Antibody recognition of a glutaredoxin-like protein from Bacteroidales

A surface that mixes lysines with exposed methionine, tyrosine and valine poses a double problem: a binder must cover the nonpolar groups without stranding charges and backbone amides away from water. The TM0996/MTH895 family glutaredoxin-like protein from Bacteroidales presents such a site, approached here by an antibody Fv. All structures and outcomes below are predictions from a model, and none has been checked by experiment.

Target sequence: MEIKVLGAGCAKCKTTYDLIQKVIDEHHLDVTLTKVEDIMEMLQYNIMATPAIVIDGVVRLKGYVPSTAEIEKLLGL

Starting Fv: VH: EVQLVQSGAEVKKPGSSVKVSCKASGYTFTNYFMHWVRQAPGQGLEWIGEIYPTPDPTKYNQKFKDRATLTVDKSTSTAYMELSSLRSEDTAVYYCARPLTVEFPGLIDVWGQGTLVTVSS VL: DIQMTQSPSSVSASVGDRVTITCKASQSIDDELAWYQQKPGKSPKLLIYKTGNLASGVPSRFSDSGSGTDFTLTISSLQPEDFATYFCQQGWSRPLTFGGGTKVEIK

Folding the sequences together gives this model.
């Protein structure tokens, strides 16, 4: 499973990344977490609202910070 | 001019359903989330959910998850909110609302005129 | 869910008074906050968003401050058209949540 957090330099983006990393660490998940700040890659997904969470190429949410429970659900927990 | 025009007031019996429409104009309908918010008489505002007109997961306030259904018809630029199993506490003005920008989809700017739904025995 | 606690619930004021309304978030929302004005029988109207950004056509007597959890809306000199109910709203997370409102009434 590959999960990408799209967004550059925003407080929501940083918070979202840190929450996902925390859930991955606490559950010892075999998940590749990537922060994407490159505008060209974000345009590939047609993303205008950040943060955006992309899992295995599919946009799962955008424009808000997910709860811990929502992150767990996205990760199959 | 950006406009959200809602369907007319409705009177419903407990246990029934209501479907409120919201016709959007003056902007690219498929670029923006649509929010639904309600306000009981003399009370505050309560978010029901949001829908993005291209295929994204719809998000609901957990309070309404089992009773609310948000849909869109892209060909007519119209959003719909259906609320089932109505009770008297569902009496409220229901608003559709669009965010200020595509970049900040959580900050509402444009509101429909509101649709009064009255639920009484 | 992020709770938005708004105070006071009402204010009695005269034309020309300075009115201050506060909104407190139960956790940090950075600056993802908006202020609305609502008159009886009307839809809410956006006043200010993301601290310091006045919506189009909003008079400069409206200002706000804050970041994180504590936010303030100020009307520097109350005008007759400003008697209304005011709400804050956070856009940081879902569900979207609103303050309970502050009714500004003529004294």
């Amino acid at each position: 499973m590959e999960i990408k957090v799209l967004g550059a330099g925003c407080a929501k983006c940083k918070t979202t990344y840190d929450l996902i990393q925390k859930v991955i660490d606490e559950h010892h998940l075999d998940v590749t977490l990537t922060k994407v700040e490159d505008i060209m890659e974000m345009l590939q997904y047609n993303i205008m609202a950040t943060p955006a969470i992309v899992i295995d190429g599919v946009v799962r949410l955008k424009g808000y910070v997910p709860s811990t429970a929502e992150i767990e659900k996205l990760l199959g927990l | 001019e950006v406009q959200l025009v809602q369907s007319g007031a409705e009177v419903k019996k407990p246990g029934s359903s209501v479907k409120v429409s919201c016709k959007a104009s003056g902007y690219t309908f498929t670029n923006y989330f649509m929010h639904w918010v309600r306000q009981a008489p003399g009370q505050g505002l309560e978010w029901i959910g949001e829908i993005y007109p291209t295929p994204d997961p719809t998000k609901y306030n957990q309070k309404f998850k089992d009773r609310a259904t948000l849909t869109v018809d892209k060909s007519t630029s119209t959003a719909y909110m259906e609320l089932s199993s109505l009770r008297s506490e569902d009496t409220a003005v229901y608003y559709c609302a669009r965010p200020l920008t595509v970049e900040f989809p959580g900050l509402i700017d444009v509101w429909g005129q509101g649709t009064l739904v009255t639920v009484s025995s | 869910d992020i709770q938005m606690t708004q105070s006071p619930s009402s204010v009695s004021a005269s034309v020309g008074d300075r009115v201050t309304i506060t909104c407190k978030a139960s956790q940090s929302i950075d600056d993802e906050l908006a202020w609305y004005q609502q008159k009886p029988g009307k839809s809410p109207k956006l006043l200010i968003y993301k601290t310091g950004n006045l919506a189009s056509g909003v008079p400069s007597r409206f200002s706000d401050s804050g970041s994180g959890t504590d936010f303030t809306l100020t009307i520097s000199s109350l005008q007759p058209e400003d008697f209304a109910t005011y709400f804050c709203q956070q856009g940081w997370s879902r569900p979207l949540t609103f303050g309970g409102g502050t009714k500004v009434e003529i004294k």

Numbering runs sequentially along each chain. Binder residues are marked VH or VL, and unmarked residues belong to the target. Each mutant is made from, and compared with, the parent sequence, meaning the best design up to that point.

1. VH glutamate 50 to aspartate is combined with VL serine 93 to arginine. Both original residues graze Tyr64, and the serine also grazes Val65. The mutant is disfavored by the calculation. It has no reliable bound geometry, so the cost cannot be traced to either the shorter acid or the bulky cation.

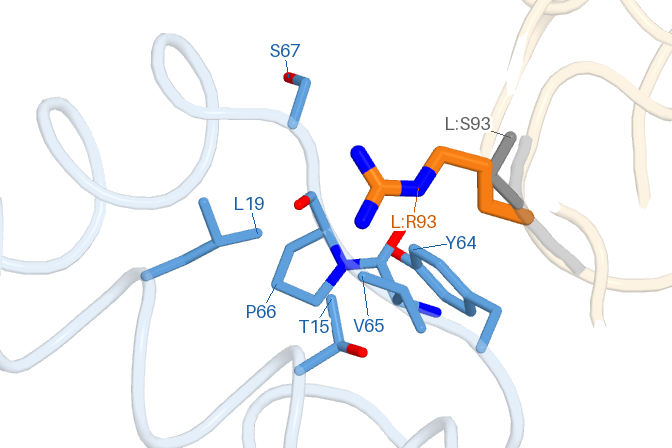
VL serine 93 (gray) to arginine (orange) is overlaid on the parent's pose, with target Thr15, Leu19, Tyr64, Val65, Pro66 and Ser67 in blue. In every panel, a dashed line is a polar contact in that particular model; the text follows the consensus of the predictions, so the two can differ.

2. VH proline 105 to glycine accompanies VH aspartate 109 to glycine, both in CDR-H3. The proline rests against Ala49 and Gly63, while the aspartate has no lasting contact. By the model, this mutant is less likely to bind. Its placement is uncertain, but the glycines may loosen the loop as well as removing a ring that fits the target.

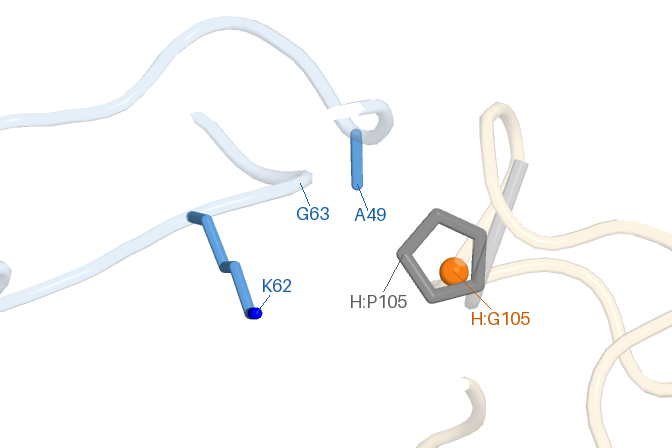
VH proline 105 to glycine is shown with target Ala49, Lys62 and Gly63.

3. The edits are VL aspartate 30 to isoleucine and VL serine 93 to glycine. The aspartate lies against Ala11, and the serine skims Tyr64 and Val65. Predicted binding is essentially unchanged, and the parent sequence stays. VL Ile30 only brushes Ala11, VL Trp92 loses its packing there, and VL Gly93 keeps the serine's faint contacts. Neither original side chain appears essential.

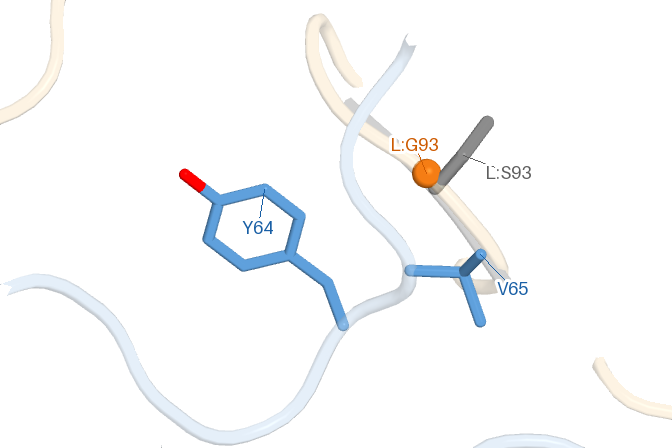
VL serine 93 to glycine is shown with target Tyr64 and Val65.

4. VH proline 105 to aspartate alone replaces the ring that meets Ala49 and Gly63. The modelled interaction gets much weaker, and no dependable pose emerges. These small, uncharged target residues probably cannot compensate a carboxylate for losing its water, and the loop also gives up proline's rigidity.

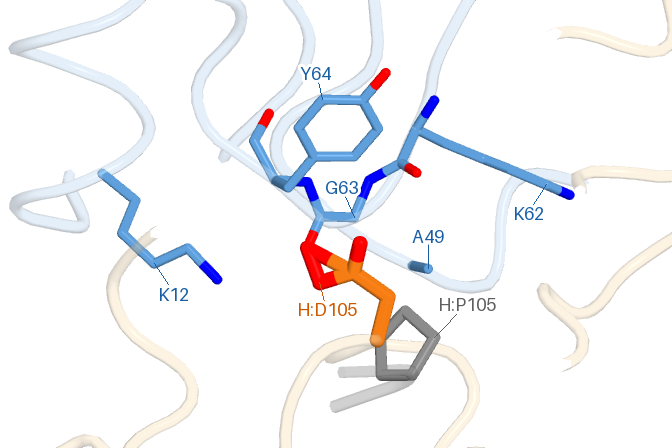
VH proline 105 to aspartate is shown with target Lys12, Ala49, Lys62, Gly63 and Tyr64.

5. VH glutamate 103 to tryptophan is paired with VL arginine 94 to asparagine. The glutamate lightly touches Met48, Ala49 and Thr50, and the arginine leans on Tyr64. The calculation disfavors the pair and cannot settle on a complex. Crowding by the indole and lost cover for Tyr64 are both possible causes.

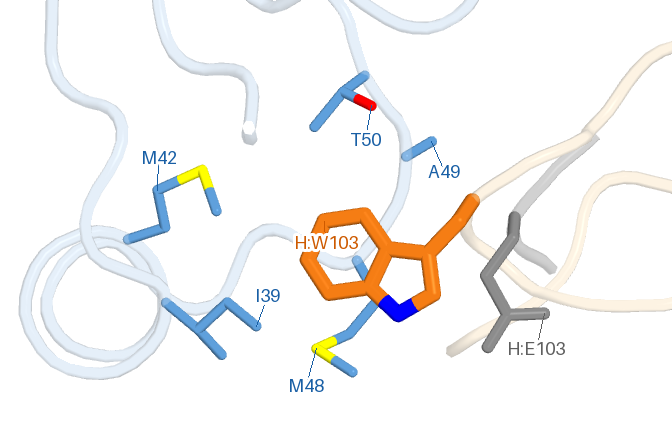
VH glutamate 103 to tryptophan is shown with target Ile39, Met42, Met48, Ala49 and Thr50.

6. VH valine 102 to alanine comes with VL serine 93 to leucine. The valine sits against Met48, and the serine at the fringe of Tyr64 and Val65. Binding becomes far less likely, by the model. With no trustworthy structure, reduced methionine contact cannot be separated from excess bulk in CDR-L3.

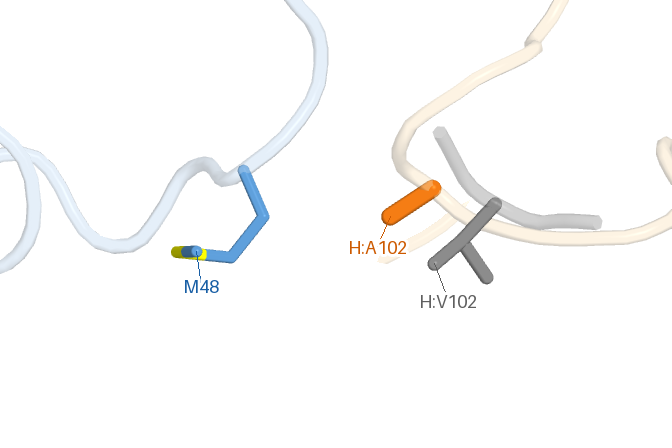
VH valine 102 to alanine is shown with target Met48.

7. VH tyrosine 52 to aspartate, in CDR-H2, joins VL glycine 91 to lysine, in CDR-L3. The tyrosine lies along Lys62, and the glycine just reaches Gly63. This mutant is predicted to bind more tightly and becomes the parent sequence. VH Asp52 forms a salt bridge with Lys62, whereas VL Lys91 sits near the like charge of Lys12. The ion pair is the more obvious attraction, although this mutant does not separate the edits.

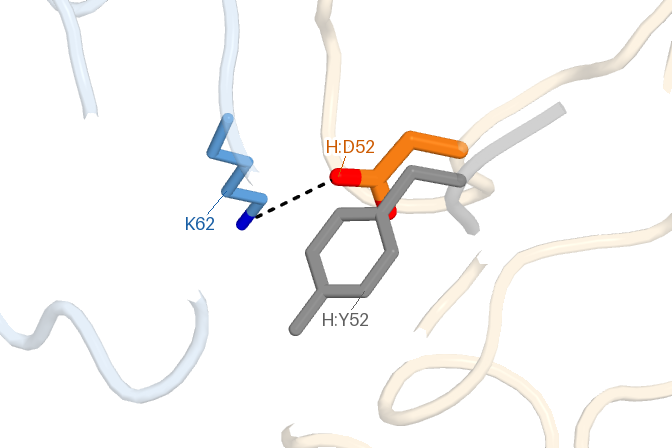
VH tyrosine 52 to aspartate is shown with target Lys62.

8. VH proline 57 to isoleucine is made together with VH proline 105 to aspartate. The first proline has no persistent contact, and the second covers Ala49 and Gly63. The combination is strongly disfavored by the calculation, with no well-defined pose. Judging from mutant 4, the aspartate could account for this by itself.

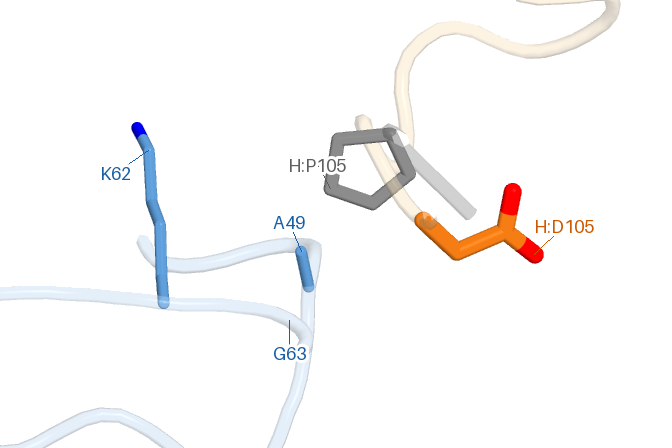
VH proline 105 to aspartate is overlaid on the parent's pose, with target Ala49, Lys62 and Gly63.

9. VH proline 57 to aspartate alters a CDR-H2 residue that does not steadily engage the target. The modelled interaction weakens. VH Asp57 makes glancing contact with the oppositely charged Arg60, which does not explain the loss; the proline may instead help shape its loop.

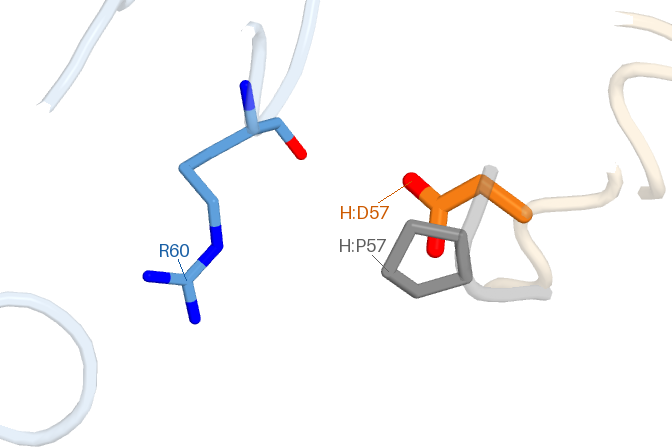
VH proline 57 to aspartate is shown with target Arg60.

10. VL glutamate 32 to aspartate is combined with VL tryptophan 92 to tyrosine. The glutamate lies against Lys12 and forms a salt bridge with it. The tryptophan spans Ala11, Lys12, Thr15 and Val65, and shares a main-chain hydrogen bond with Val65. The mutant is predicted to bind more weakly. Both polar links survive, and VL Ser93 gains a hydrogen bond to the Val65 backbone, but VL Asp32 loses its packing against Lys12 and VL Tyr92 no longer covers Ala11 or Thr15. The smaller contact surface is the likely cost.

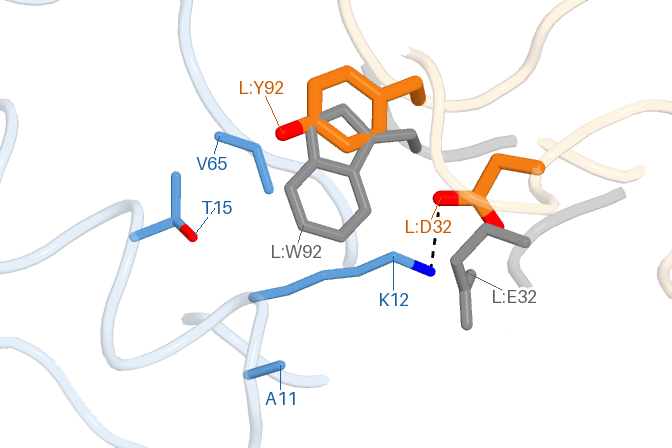
VL tryptophan 92 to tyrosine and VL glutamate 32 to aspartate are shown with target Ala11, Lys12, Thr15 and Val65.

11. VH threonine 54 to asparagine and VH phenylalanine 104 to aspartate change residues with no regular target contact. The modelled interaction gets much stronger, and both edits enter the parent sequence. VH Asn54 still lacks a partner and VH Asp104 only grazes Lys12, so direct contacts hardly explain the gain. Attraction to that lysine or a change in loop conformation may contribute.

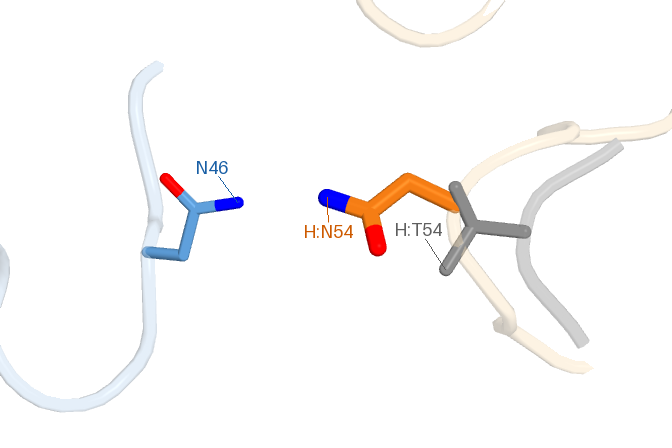
VH threonine 54 to asparagine is shown with target Asn46.

12. VH glutamate 103 to valine replaces an acid that brushes Met48, Ala49 and Thr50. The result is less likely to bind, by the model, even though VH Val103 settles against Met48. The glutamate may be worth more as a solvated negative charge near a lysine-bearing site than valine is as a nonpolar contact.

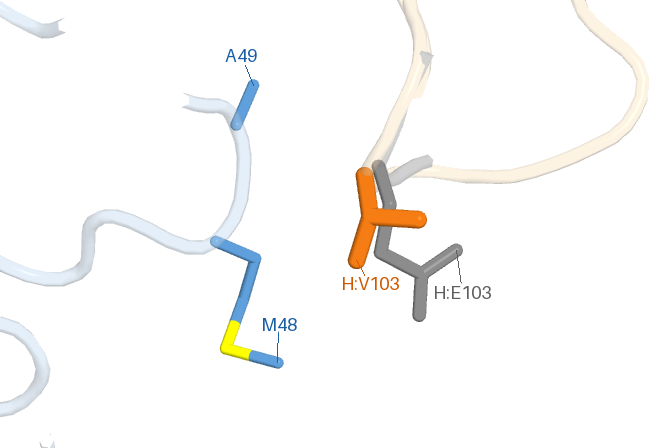
VH glutamate 103 to valine is shown with target Met48 and Ala49.

13. VL arginine 94 to leucine changes a side chain resting on Tyr64. The calculation favors this edit, and it is carried forward. VL Leu94 keeps the contact, VH Glu50 and VH Pro105 now also press against Tyr64, and VH Glu50 hydrogen-bonds to it. VH Lys59 loses its salt bridge with Glu70. A compact, neutral side chain seems to let the loops close around the ring, outweighing that loss.

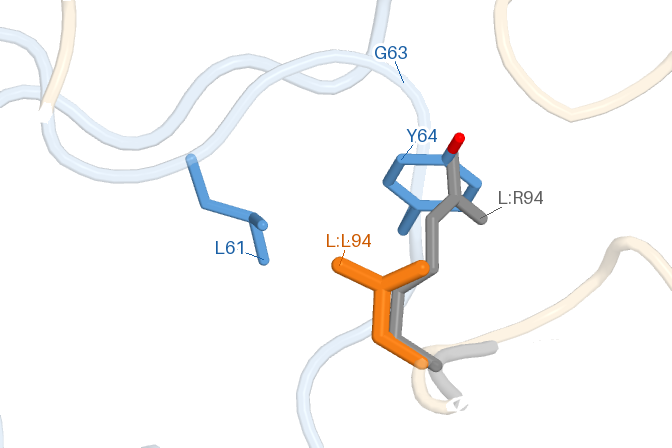
VL arginine 94 to leucine is shown with target Leu61, Gly63 and Tyr64.

14. VH glutamate 103 to alanine is paired with VH glycine 106 to leucine. The glutamate skims Met48 and Ala49, and the glycine backbone hydrogen-bonds to Tyr64. Weaker binding is predicted. VH Ala103 stays peripheral, and VH Leu106 trades the hydrogen bond for packing. VH Glu50 and VH Pro105 lose their hold on Tyr64, while VH Lys59 meets the ring and pairs with Glu70 again. The leucine may disturb the tyrosine's enclosure, though the missing acid could also matter.

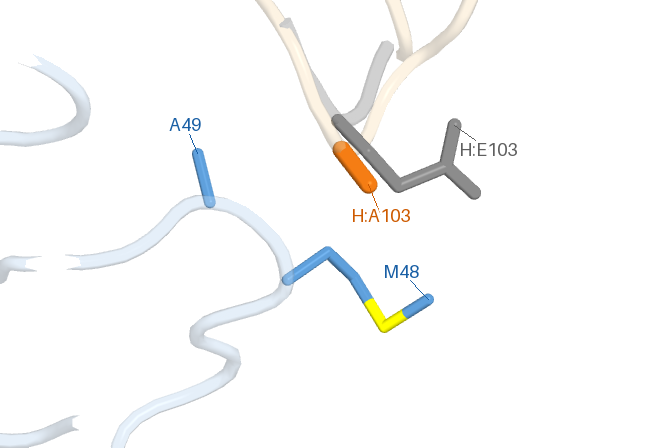
VH glutamate 103 to alanine is shown with target Met48 and Ala49.

15. VL serine 93 to aspartate changes a residue in slight contact with Tyr64 and Val65. The mutant is predicted to bind much more weakly. VL Asp93 nestles against Val65 and Pro66 and hydrogen-bonds to the Ser67 backbone, but it also approaches Glu70, and VL Trp92 loses its packing against Ala11. Repulsion between the acids probably outweighs the added contacts.

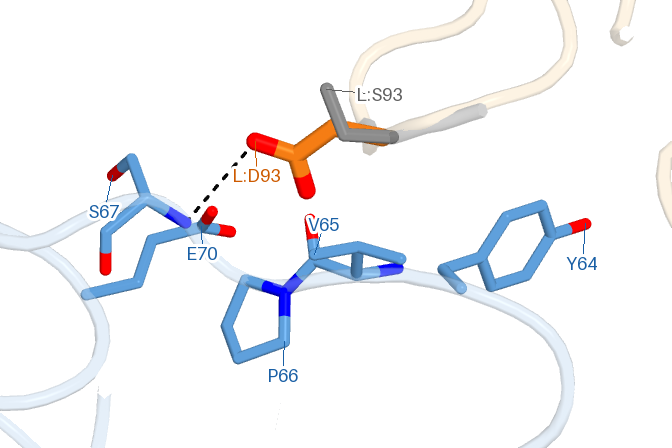
VL serine 93 to aspartate is shown with target Tyr64, Val65, Pro66, Ser67 and Glu70.

16. VH glycine 106 to leucine accompanies VL leucine 96 to tryptophan. Both original residues engage Tyr64, the glycine by its backbone hydrogen bond and the leucine by packing. By the model, the mutant is far less likely to bind. No convincing pose results, but two larger side chains plausibly leave too little room for the ring.

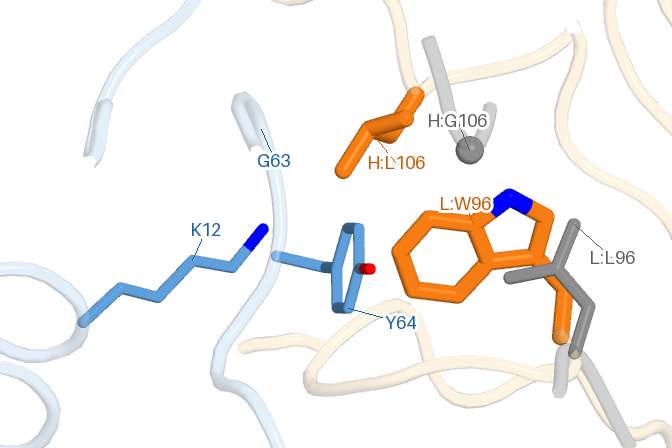
VH glycine 106 to leucine and VL leucine 96 to tryptophan are shown with target Lys12, Gly63 and Tyr64.

17. VH aspartate 52 to valine replaces the salt-bridge partner of Lys62. The modelled interaction gets weaker. VH Val52 makes no consistent contact, which suggests that the ion pair contributes in its own right.

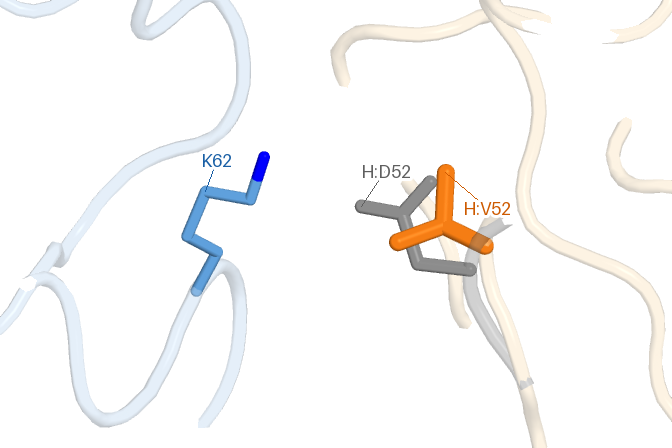
VH aspartate 52 to valine is shown with target Lys62.

Mutant 13 ranks highest, has a confidently modelled interface and is strongly favored over the start by the calculation. It carries VH Asp52, VH Asn54, VH Asp104, VL Lys91 and VL Leu94.

Its sequence is: VH: EVQLVQSGAEVKKPGSSVKVSCKASGYTFTNYFMHWVRQAPGQGLEWIGEIDPNPDPTKYNQKFKDRATLTVDKSTSTAYMELSSLRSEDTAVYYCARPLTVEDPGLIDVWGQGTLVTVSS VL: DIQMTQSPSSVSASVGDRVTITCKASQSIDDELAWYQQKPGKSPKLLIYKTGNLASGVPSRFSDSGSGTDFTLTISSLQPEDFATYFCQQKWSLPLTFGGGTKVEIK

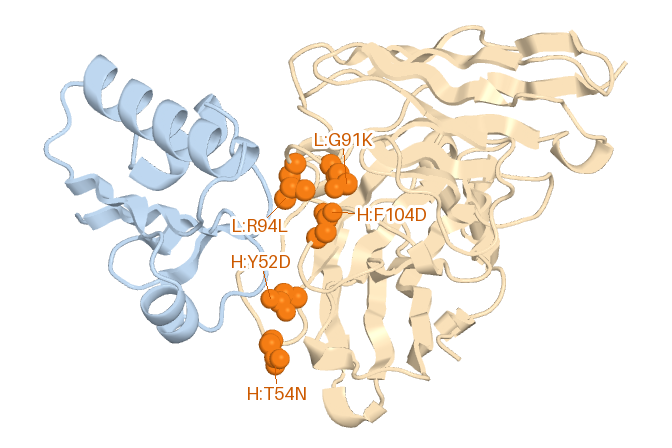
The whole final complex has the target in pale blue, the binder in pale orange and the side chains that differ from the start as orange spheres.

The predictions favor a binder that encloses Tyr64 and offers acids to the nearby lysines. The enclosure uses aliphatic side chains at VL Leu94 and VL Leu96, the ring of VH Pro105, and hydrogen bonds from VH Glu50 and the backbone of VH Gly106. VH Asp52 pairs with Lys62, which VH Phe33 flanks, while Lys12 meets VL Glu32 and the backbone of VL Lys91. A broad aromatic at VL Trp92 bridges the Ala11 to Thr15 helix and Val65, and nonpolar VH Val102 covers Met48. At the margins, the model prefers VH Pro57, VH Glu103 and, as a pair, VH Asn54 with VH Asp104.

The clearest things to avoid are aspartate at VH position 105, against Ala49 and Gly63, and aspartate at VL position 93, near Glu70. Added bulk at VH position 106 or VL positions 93 and 96 also looks unfavorable, though that evidence comes only from paired edits.